Side-chain replacements in a minibinder against a Winogradskyella PsbP protein

The starting design was an 81-residue helical minibinder, modelled with its second helix lying against strands and loops of its target, the PsbP protein from Winogradskyella. All structures here were computed, and every verdict on binding is a prediction drawn from a modelled interface, not a measurement.

Target sequence: MKSTLYIVVFCFCFSFAKSQNKNLKTYKFGAYKLNYPKAWKIQKNPFGFQLLPKEKELIKKRAAFVYIINSKIKKFIGKTDIVSYLKQYAETPDHHIKSKSFRITEIKDNAKYQYKITSEIVFVLSDEISTRVEYFNFSGEFVSSIMYQARKDIFEKYKNDAMLIINSIQQR

Starting binder sequence: SKDFLGLKYPELAPVVWDAVKGIARRAVETDDPEEKQKLIDEIMDIAVKILMKNGLTEEEAEEVAEYVTEKMLEWKGFDDE

Predicted starting complex, target first:
């Protein structure tokens, strides 16, 4: 009985050590860094950068991405206003969107992100549904967010990679 | 709210950027004020057309295009390796 326990613990530790970090890259931006799978690429622009799976047709259509926007920081005053702030943000009309539904969720077990907004969106020029998840960090008087968006039919396929990226963001 | 202007169209800004980034590089690099303004006008025209095609009103498209153009001209990424 005791020897069986040692064998299980040893095998678990060995397997755990073998699985870490073989296919990850690090990207530094401002005071922060993140990790992302080698199967993804970065595209920079003046507004921030996107990370996209290295799939030619997905890149061409921007069908799945994580997006970090440089200036997505607003001075936030008073914690009692958080849900009102997020509701106002999510309800802002957009003429390029044909239909949108959203849900605001408090995240109670995450040290970095306290709220998320999950949206189902149909854009004016498309008949396809996109799923968007925005993770919000509230720190002092400021709020920032990170977005994962994908066409609904592939959202789950890339979700674990996207969450790996989003959860890896830290100060350097 | 005005606080969200730069974040209002996150999925369209990269599309506009892809269309105008070559012109934007030339606009940042030129010292001739007339050529610079001509290049800026060309960026605005292209950006407004793309944004209106995607459902924005002309007024909204002009507002977003001005913001996008401002960010392109301020961007230091043209100097990065």
């Amino acid at each position: 009985m005791k020897s069986t326990l040692y064998i299980v613990v040893f095998c678990f530790c060995f397997s755990f050590a073998k699985s870490q970090n073989k296919n990850l890259k690090t990207y530094k931006f401002g005071a922060y860094k993140l990790n992302y799978p080698k199967a993804w690429k970065i595209q920079k622009n003046p507004f921030g950068f996107q990370l996209l799976p290295k799939e030619k047709e997905l890149i061409k259509k921007r069908a799945a991405f994580v997006y970090i926007i440089n200036s997505k920081i607003k001075k936030f005053i008073g914690k009692t206003d958080i849900v009102s702030y997020l509701k106002q943000y999510a309800e802002t009309p957009d003429h390029h969107i044909k239909s949108k539904s959203f849900r605001i969720t408090e995240i109670k077990d995450n040290a970095k992100y306290q709220y998320k907004i999950t949206s189902e969106i149909v854009f004016v020029l498309s008949d396809e549904i996109s799923t968007r998840v925005e993770y919000f960090n509230f720190s002092g008087e400021f709020v920032s967010s990170i977005m994962y968006q994908a066409r609904k039919d592939i959202f789950e396929k890339y979700k674990n990679d996207a969450m790996l990226i989003i959860n890896s963001i830290q100060q350097r | 709210s005005k606080d969200f202007l730069g974040l209002k169209y996150p999925e369209l800004a990269p599309v506009v950027w892809d269309a105008v980034k070559g012109i934007a590089r030339r606009a940042v690099e030129t010292d001739d004020p007339e050529e610079k303004q001509k290049l800026i006008d060309e960026i605005m025209d292209i950006a407004v057309k793309i944004l209106m095609k995607n459902g924005l009103t002309e007024e909204e498209a002009e507002e977003v295009a001005e913001y996008v153009t401002e960010k392109m001209l301020e961007w230091k990424g043209f100097d990065d390796e």

Along the binder's second helix, Pro10 rested on the target's Tyr67 and Met147, while Glu11 and Asp18 formed salt bridges with its Arg132 and Arg62. The target loop from Asn45 to Phe47 was met by the binder's Ala13, Trp17, fourth helix and Trp75. Other binder residues gathered around the target's His95 and His96, and the first helix reached its Ile69, Tyr85 and Tyr89. Each round altered the template, meaning the best design so far, and was judged against it.

The first round combined Asp3Trp, Lys8Asn and Glu11His, which the model suggested would severely hinder recognition of the target. No reliable pose emerged. The binder's Asp3 and Lys8, in the first helix, had only grazed the target, whereas Glu11 had hydrogen-bonded to the target's His96, lain against Phe123 and paired with Arg132. Histidine lacks the negative charge for that pairing, a plausible cause, although the three replacements could not be separated.

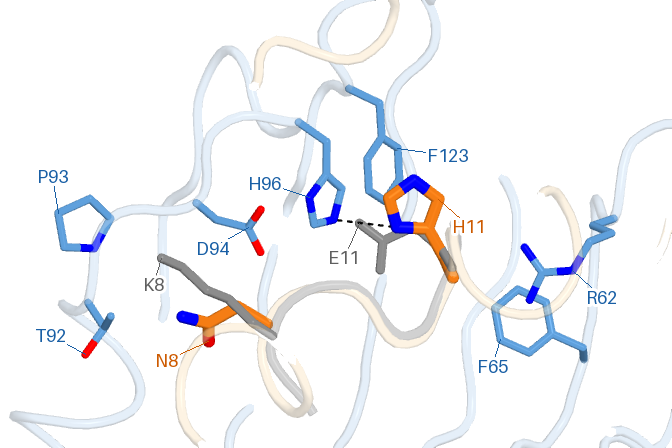
Glu11His and Lys8Asn near target residues including Asp94, His96 and Phe123, with old side chains in gray, new ones in orange and the target's residues in blue. In every panel, a dashed line is a polar contact in that particular model; the text goes by what most predictions agree on, which may be fewer bonds.

In the second round, the predicted affinity of the Pro10Thr variant came out about even with the template. Proline had packed against the target's Tyr67 and Met147, while threonine lay against Ile69 and made a backbone hydrogen bond to Tyr67. Elsewhere, the binder's Lys8 gained a hydrogen bond and its Asp18 lost a salt bridge. Such exchanges may have cancelled out, and proline was retained.

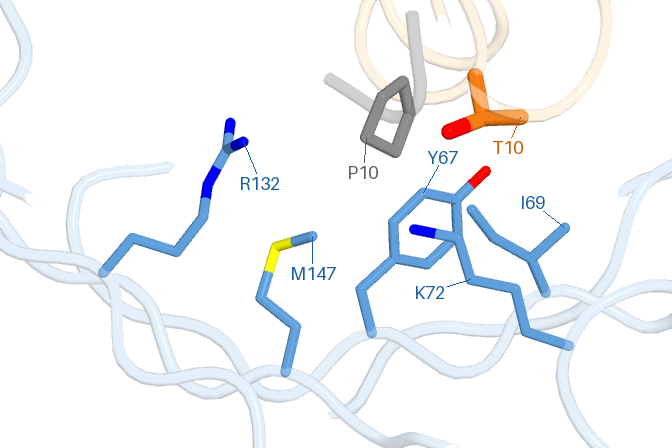
Pro10Thr beside the target's Tyr67, Ile69 and Met147.

Ala13Met, in the third round, pushed predicted binding upward. Both residues packed on the target's Phe47 from the second helix, but the long, flexible methionine could presumably cover more of the aromatic ring than a methyl group could. The binder's Pro14 also gained contact with the target's Gln50, and its Trp75 a hydrogen bond to the backbone of Asn45. This variant became the template.

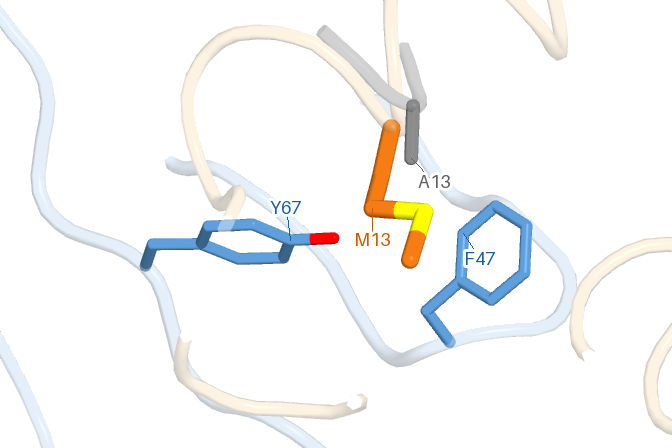
Ala13Met with the target's Phe47 and Tyr67.

After Leu12Asn in the fourth round, the modelled affinity was lower. Leucine, also in the second helix, had packed against the target's His96, which asparagine hardly reached, and the binder's Pro14 lost its contact with Gln50. A polar amide was probably a poor substitute for a nonpolar surface against the histidine ring. Leucine stayed.

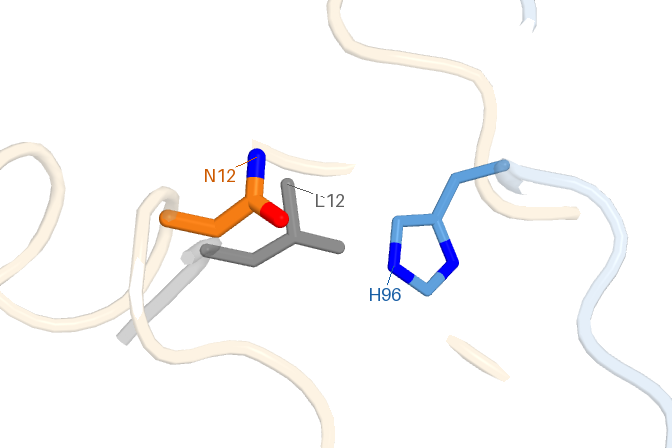
Leu12Asn next to the target's His96.

The fifth round, Trp75Phe, gave a variant predicted to bind more loosely than the template. From the loop after the fourth helix, tryptophan had covered the target's Lys44, Asn45 and Pro46 and hydrogen-bonded to the Asn45 backbone. Phenylalanine, smaller and without a polar group, kept only the packing on Asn45 and Pro46. A new contact between the binder's Lys71 and the target's Pro46 apparently did not compensate, and the replacement was dropped.

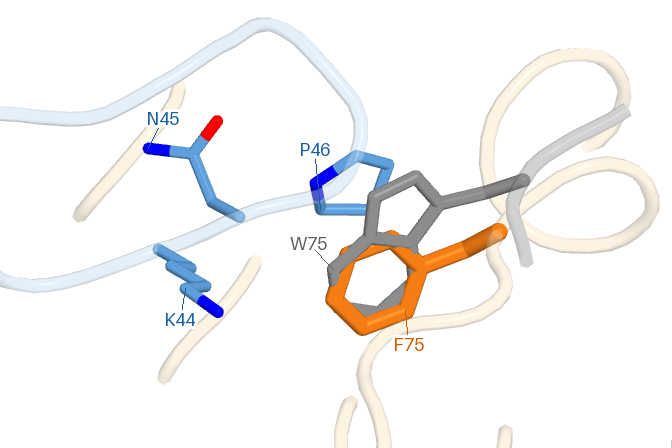
Trp75Phe against the target's Lys44, Asn45 and Pro46.

For the sixth round, the model suggested that Thr57Tyr left recognition essentially unaffected. In the template, this threonine in the loop between the third and fourth helices only brushed the target's His95. Tyrosine packed against it, yet the added contact brought no evident benefit, and the template was unchanged.

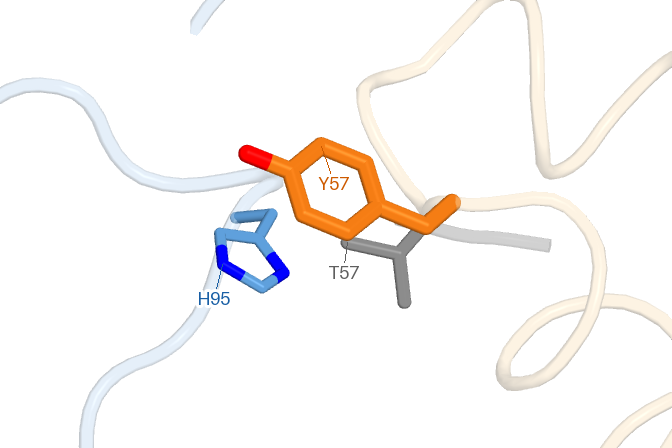
Thr57Tyr beside the target's His95.

In the seventh round, Leu56Thr came out behind the template in predicted affinity. Leucine had reached from the same binder loop to the target's His96, whereas the shorter, more polar threonine merely skimmed His95. The loss of nonpolar bulk, whether against the target or within the binder's own loop, may have been responsible. Leucine was kept.

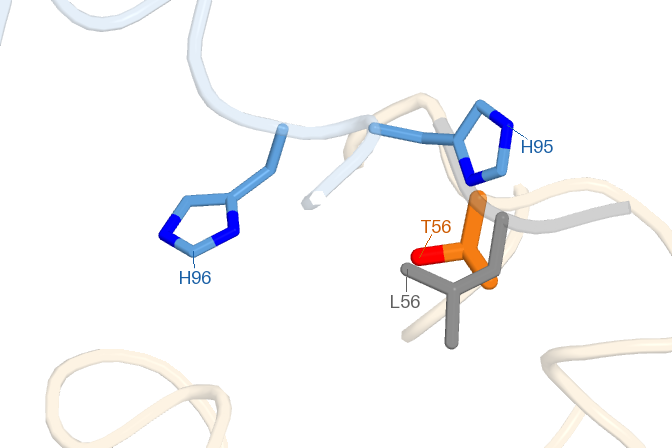
Leu56Thr with the target's His95 and His96.

Lys53Met, in the eighth round, moved predicted binding in neither direction and was not adopted. From the third helix, both side chains had only a glancing contact with the target's Leu125, so the charge at this position seemed to matter little.

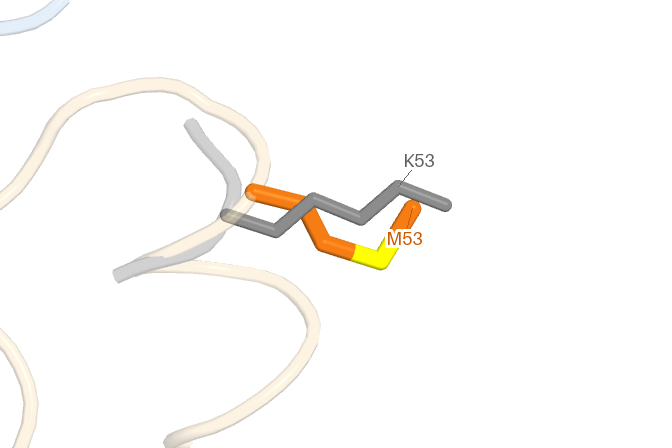
Lys53Met, with no target residue near enough to be drawn.

After Pro14Leu, Gly55Lys and Trp75Tyr were introduced together in the ninth round, the computed affinity was higher. Leu14 kept the proline's contacts with the target's Gln50, Arg62 and Tyr67 and extended to Asn45 and Phe47. Lys55 supplied a side chain where the loop glycine had none, packing on the target's His95 and Val124. Tyr75, like phenylalanine before it, held Asn45 and Pro46 but gave up Lys44 and the backbone hydrogen bond. The binder's Met72 gained contact with the target's Pro46, while its Leu56 and Tyr67 stopped packing on His96 and Phe47, respectively. The broader coverage at positions 14 and 55 may have outweighed the losses, but no single replacement could be credited. All three entered the template.

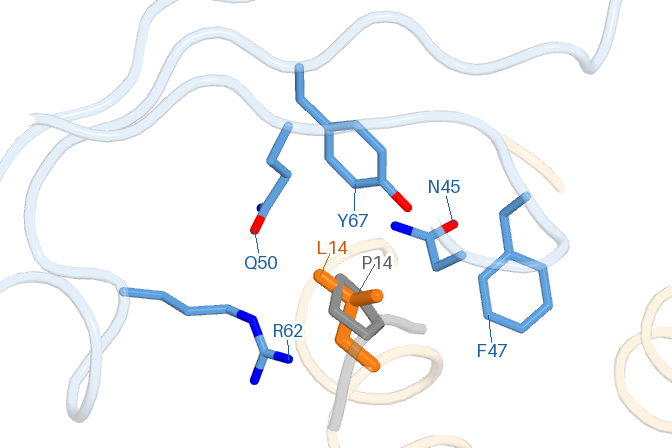
Pro14Leu among the target's Asn45, Phe47, Gln50, Arg62 and Tyr67.

The tenth round, Phe4Trp, was predicted to be practically indistinguishable from the template. Phenylalanine in the first helix had lain against the target's Tyr85, Gln88 and Tyr89, while the bulkier tryptophan found no lasting contact. That patch therefore appeared to contribute little. Phenylalanine remained.

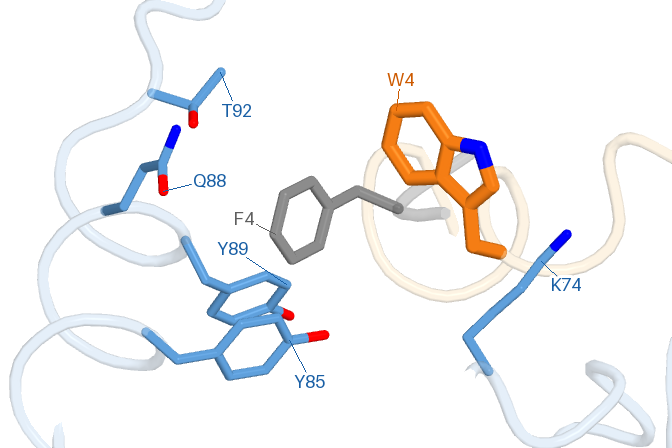
Phe4Trp near the target's Tyr85, Gln88 and Tyr89.

In the eleventh round, the model suggested that Glu11Phe hindered recognition. In this template, glutamate had packed on the target's Phe123, formed the salt bridge with Arg132 and hydrogen-bonded to Gln149. Phenylalanine packed on Phe65 and Gln149 but could make neither polar interaction, and the binder's Tyr9, Leu14 and Trp17 each lost some packing. In line with the first round, the site appeared to prefer a carboxylate to a ring, and glutamate was retained.

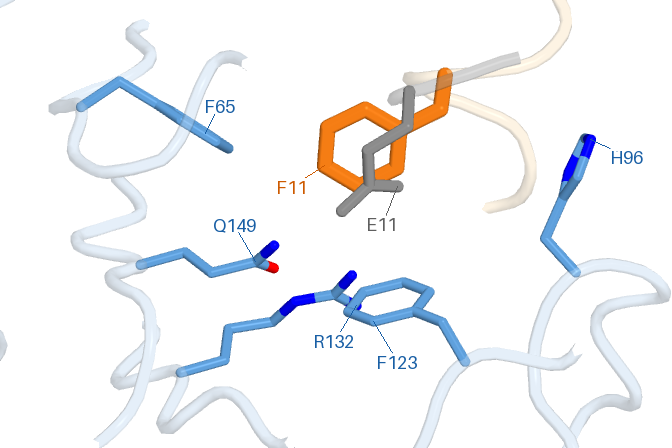
Glu11Phe with the target's Phe65, Phe123, Arg132 and Gln149.

The twelfth round joined Leu7Ile, Lys55Leu and Met72Glu, and the predicted affinity came out far behind the template. The model could not place this variant with confidence. Leu7 had packed on the target's Ile69, Ile73 and Tyr89, Lys55 on His95 and Val124, and Met72 on Pro46. Branching near the backbone in the first helix, a lost charge in the loop or a new charge in the fourth helix could each have been disruptive, and the contacts could not distinguish among them. None was kept.

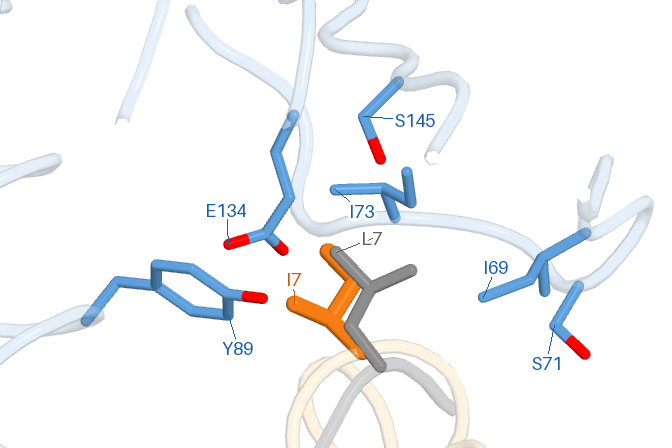
Leu7Ile near the target's Ile69, Ile73 and Tyr89.

Phe4Met, in the thirteenth round, left predicted binding about where it was. Methionine only grazed the target's Tyr85 and Tyr89, where phenylalanine had packed. As with tryptophan, giving up this packing seemed to cost little, and the template stood.

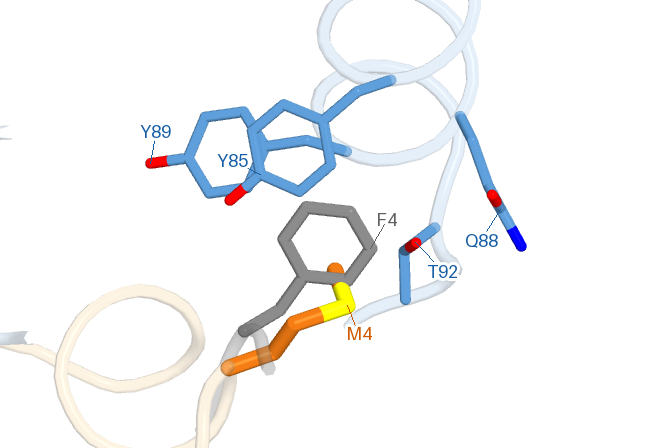
Phe4Met facing the target's Tyr85, Gln88 and Tyr89.

After Phe4Leu, Leu14Ile and Leu56Glu in the fourteenth round, the expected affinity was lower. Leu4 packed on the target's Ile73 in place of the tyrosine patch. Ile14 kept Asn45, Arg62 and Tyr67 but lost Phe47 and Gln50. Glu56 packed on His95, which leucine had only brushed, and hydrogen-bonded to His96. Meanwhile the binder's Glu11 traded its hydrogen bond to the target's Gln149 for one to His96, and its Leu7 left Ile69. Given the tolerance at position 4, the narrower reach of isoleucine or the removal of Leu56 seemed likelier causes, though neither was isolated. The set was discarded.

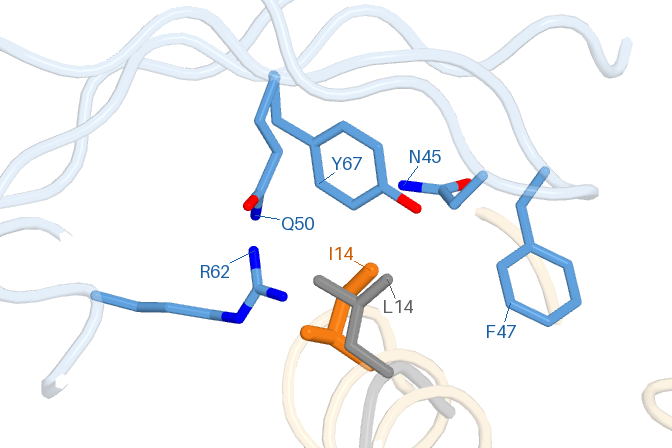
Leu14Ile with the target's Asn45, Phe47, Gln50, Arg62 and Tyr67.

The fifteenth round, Asn54Gly, produced a binder predicted to be looser than the template. Asparagine, in the third helix, had lightly touched the target's His95, His96 and Leu125, and glycine grazed only His95. The binder's Glu60 lost its hydrogen bond to His95, although its Leu7 gained contacts with Ser71 and Tyr89. The slight direct contacts explained little, but glycine may have loosened the helix and the adjoining loop. Asparagine stayed.

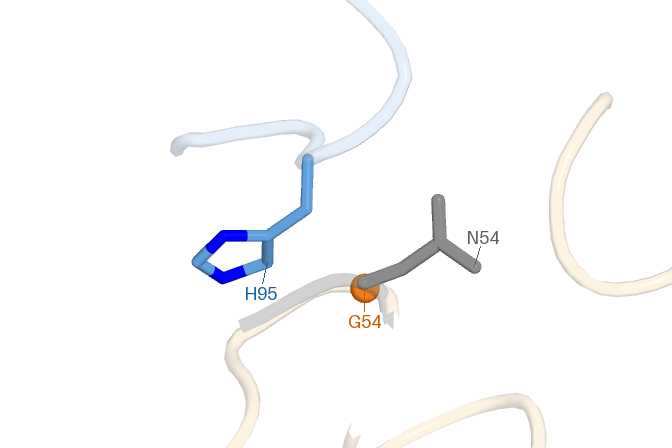
Asn54Gly beside the target's His95, with the old binder laid onto the new pose.

In the sixteenth round, the model suggested that Thr57Pro enhanced recognition. Threonine had no persistent target contact in this template, whereas proline packed on the target's His95. Tyrosine had reached the same histidine in an earlier template without benefit, so contact alone was an unlikely explanation. Proline's ring may instead have held the binder loop in a suitable shape. The replacement was accepted.

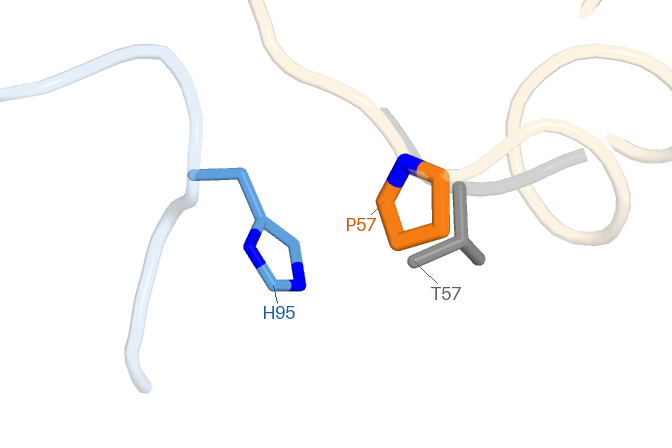
Thr57Pro against the target's His95.

This variant was the best overall. It carried Ala13Met, Pro14Leu, Gly55Lys, Thr57Pro and Trp75Tyr, had a confidently modelled interface, and was predicted to bind far better than the starting design.

Final binder sequence: SKDFLGLKYPELMLVVWDAVKGIARRAVETDDPEEKQKLIDEIMDIAVKILMKNKLPEEEAEEVAEYVTEKMLEYKGFDDE

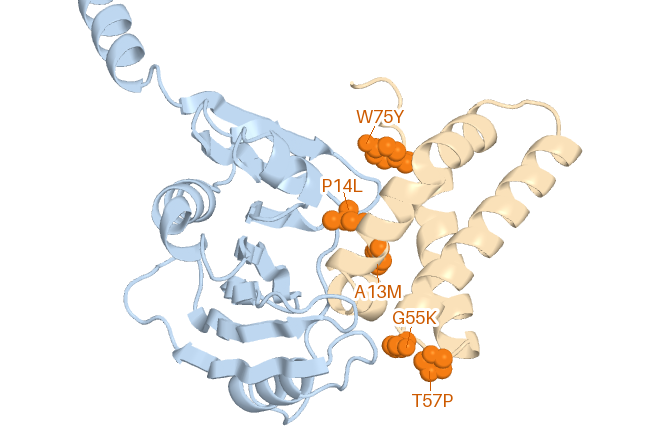
The final complex, with the target in pale blue, the binder in pale orange and the side chains that differ from the start as orange spheres.

Taken together, the predictions favored a binder anchored by its second helix, with glutamate at position 11 facing the target's Arg132 and Gln149, leucine at 12 against His96, and methionine at 13 over Phe47. Leucine at 14 spanned the target's surface from Asn45 to Tyr67, although it was only ever introduced with other replacements. Trp17 and Asp18 of the binder, never varied, met the target's Pro46 and Arg62.

Around the target's His95, the predictions favored asparagine at binder position 54, leucine at 56 and proline at 57, with Lys55 supported only in combination. At binder position 75, tryptophan fared better than phenylalanine over the target's Asn45 and Pro46, and tyrosine was accommodated within the improved set. Binder positions 4, 10 and 53 tolerated the single replacements tried but gained nothing from them. What the predictions argued against was an aromatic ring in place of Glu11, small polar residues in place of Leu12 or Leu56, and glycine at position 54.